# Side chains at the interface: a minibinder and a bacterial toxin

Our target was the toxin component of an Actinomycetota toxin-antitoxin system, or possibly one domain of it.

Target sequence: MASERVFVLDQVPQRHPNVTKDDAATAWNHCLACTPAFDKDPDRYIAIGIDGKGRYVELVVIRKPGGLWLVIHAQTPPEQDIKRRLGFGRGN

Starting minibinder: SLVRVSAEVEVDGRTVLVMASVPPEAEEEAERLLERARRARSMDELAEVMREMREARAEALRRAARR

Backbone model:
């Protein structure tokens, strides 16, 4: 079942003002690919989604109890390393 | 033009989201990989299946782009 509850930390737009809380939440709700950080914290996910402005947004989210997703980082455009890790490569 | 394939799977007492958006022609392969993810017995096994899903998605996207 897809996540229905998303909370975005204040630090997200504070660190990257071009990505509002609504932009980040939308991108998570329209996530194209994600993966847990299996070797560190499987509750932590890296992801790329599309926001309401049509931009690819890189996200870091934490799965919390009760079906809650906590967005702790969002930026656009995504870093190349994150694109590679999620299968968004230049001519990969 | 992409189809979302997803499930939450239980491994090692944790619920893990497994998800990818794939071209329609890759949906059946993605579902088979998702079923393997459901049968994973450890986080290492789940990580391997998810790596395979990521690779299959990338290949499917390349195939779709080469018309």
């Amino acid at each position: 079942m897809a996540s229905e509850r998303v909370f975005v930390l204040d630090q997200v737009p504070q660190r990257h003002p071009n990505v509002t809380k609504d932009d980040a939440a939308t991108a998570w709700n329209h996530c194209l690919a994600c993966t847990p950080a299996f070797d560190k914290d499987p509750d932590r996910y890296i992801a790329i989604g599309i926001d309401g402005k049509g931009r690819y947004v890189e996200l870091v989210v934490i799965r919390k109890p009760g079906g809650l997703w906590l967005v702790i980082h969002a930026q656009t455009p995504p870093e190349q390393d994150i694109k590679r890790r999620l299968g968004f490569g230049r001519g990969n | 033009s992409l189809v979302r394939v997803s499930a939450e799977v239980e491994v090692d007492g944790r619920t893990v989201l497994v998800m990818a958006s794939v071209p329609p022609e890759a949906e059946e392969e993605a579902e088979r990989l998702l079923e393997r993810a459901r049968r994973a017995r450890s986080m290492d096994e789940l990580a391997e299946v998810m790596r395979e899903m990521r690779e299959a998605r990338a290949e499917a996207l390349r195939r779709a782009a080469r018309r």

Nothing here was measured: the structures and binding outcomes alike were computed predictions.

## Step 1: R14E/T15R/S21T/E55R

R14E/T15R/S21T/E55R left the binder with a far weaker predicted hold than the starting design, our running best. On the binder's second strand, R14 had formed a salt bridge with target D43; glutamate put like charges together instead. Binder R15 and T21 added hydrogen bonds to target R63 and L32, respectively, but the pose shifted. Repulsion was a plausible cause, though the substitutions came together.

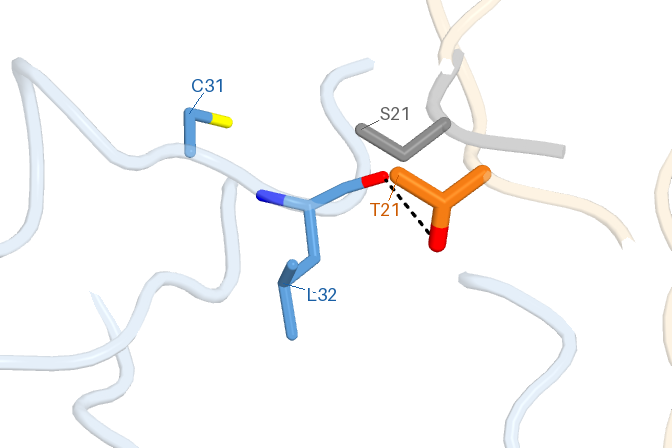
S21T beside target C31 and L32, with the old side chain gray, the new one orange and target residues blue. Here and below, any dashes link polar atoms that lie close in one sampled model; the text goes by what most predictions agree on, which may be fewer bonds.

## Step 2: R4P/V16I/A47K/R57K

Following R4P/V16I/A47K/R57K, predicted affinity fell far below that of the running best. Binder R4 had hydrogen-bonded to the backbone of target N29 and C31, whereas proline, which cannot donate such bonds, made no lasting contact. Binder residue 57 traded the aromatic target F88 for G87. These losses may have outweighed the new packing of binder I16 against target P36.

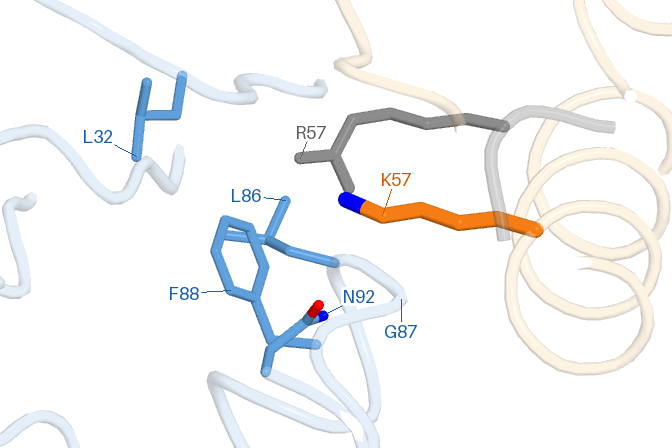
R57K with target L86, G87 and F88.

## Step 3: R14Q/T15V/L17T/M19G

The set R14Q/T15V/L17T/M19G underperformed the running best by a wide predicted margin. No reliable placement emerged, so we had only the old contacts to reason from. Binder L17 had rested against target W28, C34, Y45 and W69, and binder M19 along target C31 to C34. Shrinking both presumably removed hydrophobic packing, while R14Q removed the charge facing target D43.

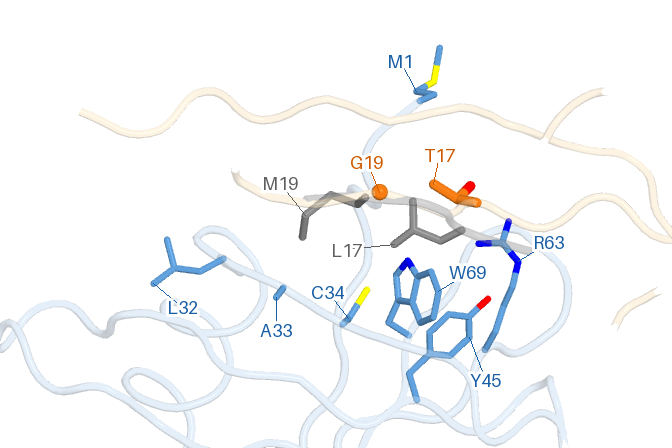
L17T/M19G laid onto the earlier pose, near target L32, C34, Y45 and W69.

## Step 4: A20I

A20I came out as probably indistinguishable from the running best in computed binding, and was not kept. The binder's alanine had grazed target L32, and isoleucine only brushed target L32 and A33. The extra bulk apparently found little to grip.

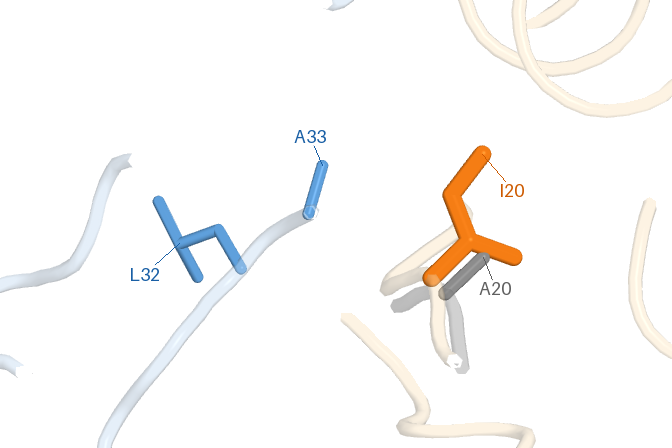
A20I beside target L32 and A33.

## Step 5: L17F

L17F was predicted to leave the binder holding less tightly than the running best. The ring kept the backbone hydrogen bond to target Y45 but exchanged target W28 for M1. Binder M19 gained a backbone bond to target C34, while binder M50 lost target T35 and P36. Accommodating the ring may have cost packing elsewhere.

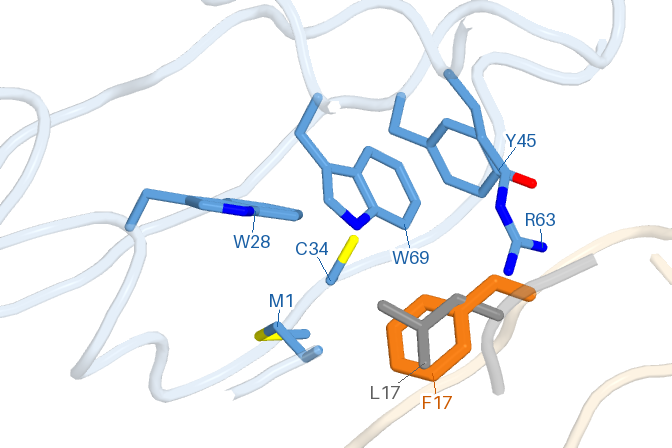
L17F among target M1, W28, C34, Y45 and W69.

## Step 6: R14D

After R14D, expected affinity dropped sharply relative to the running best, and the binder could not be placed with confidence. Here we saw position 14 changed alone: a short acid replaced the arginine that had paired with target D43 and lain against target P42. Together with step 1, this suggested that the site favored a positive partner.

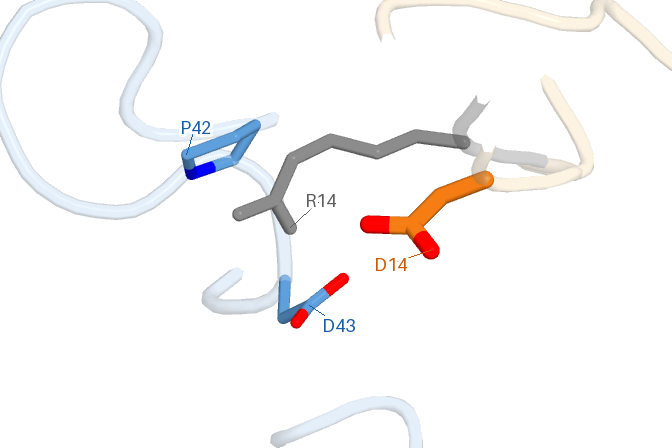
R14D laid onto the earlier pose, beside target P42 and D43.

## Step 7: V16A/L17I/L46F/R62I

V16A/L17I/L46F/R62I stood far behind the running best in the predictions, with no dependable pose. Binder L17 had met the target's aromatic patch around Y45, and binder L46 had met target F38. Their replacements remained hydrophobic, so shape may have mattered, but no substitution could be singled out.

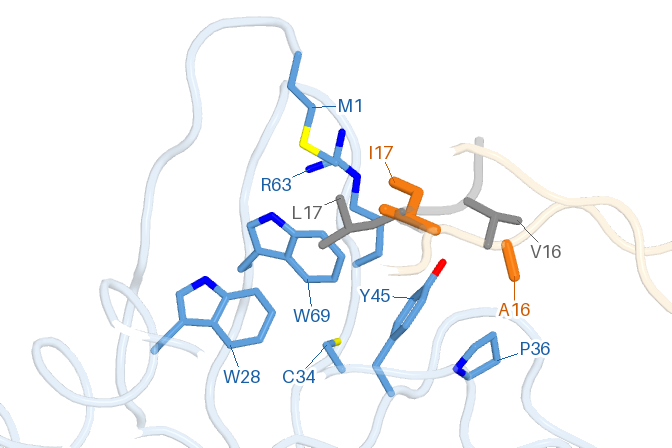
L17I/V16A with target W28, P36, Y45 and W69.

## Step 8: R4H/E8R/T15V/A47D

R4H/E8R/T15V/A47D registered as much looser than the running best in the modelling, and its placement was uncertain. Binder E8 had formed a salt bridge with target R63, and binder A47 had sat against target F38. Reversing the former's charge and putting an acid beside that nonpolar ring were both plausible penalties.

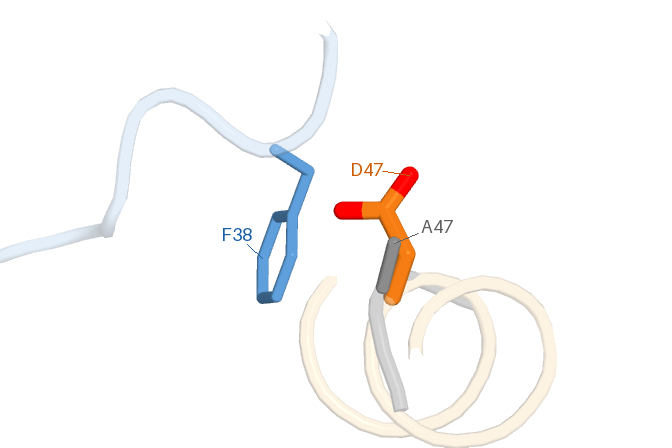
A47D laid onto the earlier pose, next to target F38.

## Step 9: M50Y

M50Y left the binder with a tighter predicted grip, and this variant became the running best. On the binder's second helix, methionine had contacted target T35, P36 and F38. Tyrosine kept these and reached target C34, which binder L17 relinquished, while binder R54 gained packing against target G87. The broad, rigid ring probably covered this surface more fully.

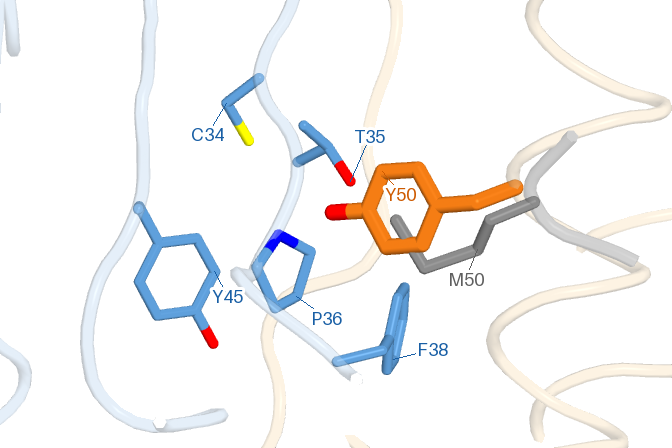
M50Y with target C34, T35, P36 and F38.

## Step 10: L17F/M43L/R57Q/A58L

With L17F/M43L/R57Q/A58L, computed affinity decreased steeply from the running best, which now carried Y50. Binder M43 had touched target F38 and P42, binder R57 target F88, and binder L17 the aromatic patch. Strand and helix contacts were thus altered together, and without a trustworthy pose the cause stayed unresolved.

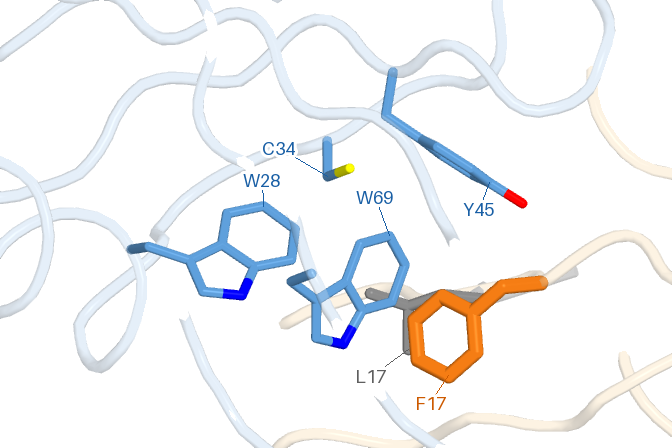
L17F near target W28, C34, Y45 and W69.

## Step 11: S21I

S21I trailed the running best by a large predicted margin. Isoleucine spread across target C31, L32 and A33, but the backbone hydrogen bond to target L32 disappeared. So did binder R4's bond to target N29 and binder R14's salt bridge with target D43. Added packing apparently could not repay the lost polar contacts.

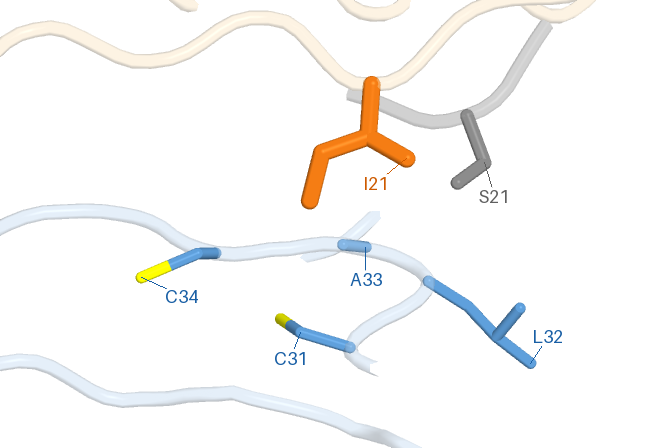
S21I alongside target C31, L32, A33 and C34.

## Step 12: L17F

L17F, now in the presence of binder Y50, was modelled as far looser than the running best. The ring again gave up target W28, this time picking up target M1 and C34, and binder R14 lost its salt bridge with target D43. As in step 5, part of the cost seemed to fall elsewhere on the binder.

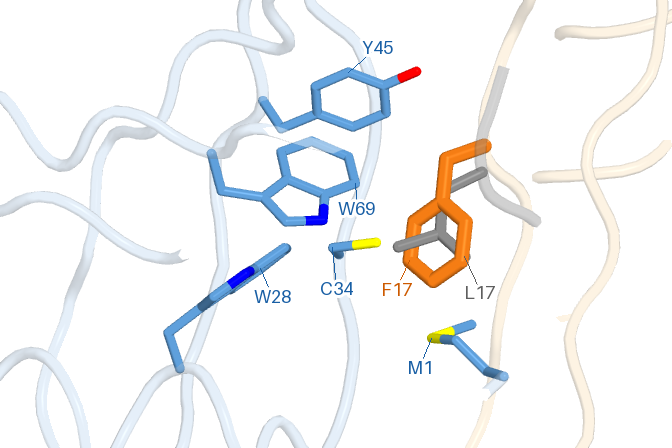
L17F with target M1, W28, C34, Y45 and W69.

## Step 13: S6T/A20R/A47L/Y50H

S6T/A20R/A47L/Y50H was expected to leave the binder far less tightly bound than the running best, and gave no convincing pose. Histidine offered a smaller, more polar ring where binder Y50 had covered target C34 to P36 and F38, while A47L added bulk beside that same phenylalanine. Either could have contributed, but neither was isolated.

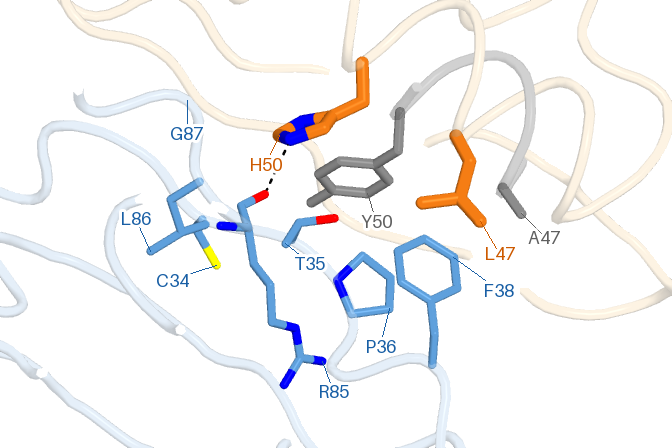
Y50H/A47L near target C34, T35, P36 and F38.

## Step 14: A47I

Following A47I, predicted affinity decreased relative to the running best. Isoleucine still met target F38, as alanine had, but farther along the helix binder R54 lost its hydrogen bond to the backbone of target R85. The branched side chain may have nudged the helix.

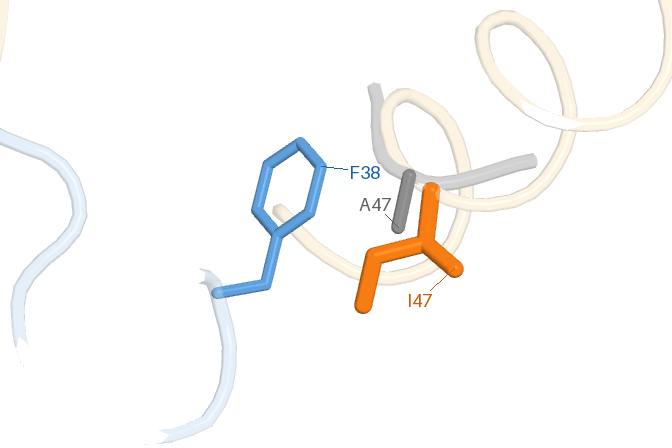
A47I beside target F38.

## Step 15: T15G/L17F/A20I/L34A

T15G/L17F/A20I/L34A outperformed the running best in predicted binding and replaced it. Binder T15 had only skimmed target Y45 and R63; glycine made a backbone hydrogen bond to the latter. Binder F17 again swapped target W28 for M1 and C34, binder I20 made glancing contacts, and binder A34, in the first helix, made no steady ones.

Along the strand, binder V16 gained packing against target P36, and binder M19 and S21 gained hydrogen bonds to the backbone of target C34 and L32, respectively. Binder R4 lost target N29, and binder M43 lost target P42.

Why did phenylalanine fare differently here? Perhaps flexible glycine let the strand settle around the ring while preserving binder R14's salt bridge. That remained an inference, since T15G was never tried alone.

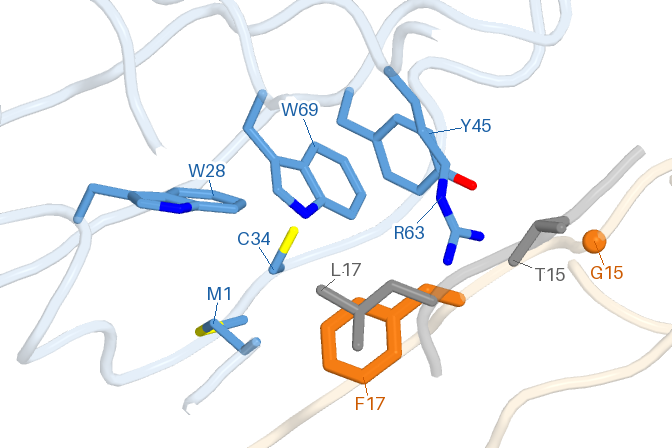
L17F/T15G with target M1, C34, Y45, R63 and W69.

## Step 16: V16M

V16M emerged as probably level with the running best in computed affinity, and was not carried forward. Valine's packing against target P36 gave way to light touches on target P36, P42, Y45 and R63, while binder R4 gained a hydrogen bond to the backbone of target C31. The changes seemed to cancel.

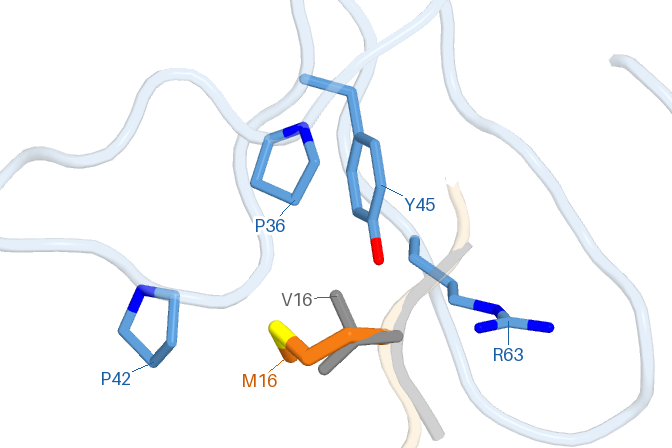
V16M among target P36, P42, Y45 and R63.

## T15G/L17F/A20I/L34A/M50Y: what the predictions favored

The overall best came from step 15. Its interface was confidently modelled, and its predicted binding far exceeded that of the start.

Final minibinder: SLVRVSAEVEVDGRGVFVMISVPPEAEEEAERLAERARRARSMDELAEVYREMREARAEALRRAARR

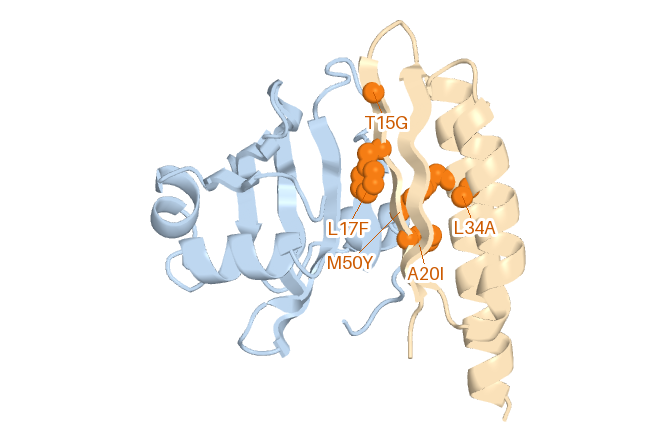
The final complex, with the target pale blue, the binder pale orange and side chains that differ from the start as orange spheres.

So what did this target want? The predictions favored a binder strand whose backbone at positions 15, 17, 19 and 21 hydrogen-bonded to target R63, Y45, C34 and L32. That strand carried sizeable hydrophobic side chains at 17 and 19 and a small serine at 21. They also favored complementary charges, most clearly binder R14 facing target D43, and less certainly binder E8 facing target R63.

On the binder's second helix, the favored design kept nonpolar M43, L46 and a small A47 around target F38, with binder R54 and R57 bonding to the target backbone at R84, R85 and G87. Tyrosine at binder position 50, finally lying against target T35 and L86, was the only substitution predicted to help by itself.

The predictions argued against an acid at binder position 14, isoleucine at 21 or 47, and phenylalanine at 17 on its own; that ring was favored only together with T15G/A20I/L34A. Extra bulk tended to pay only when the strand's backbone pairing and the salt bridge to target D43 survived.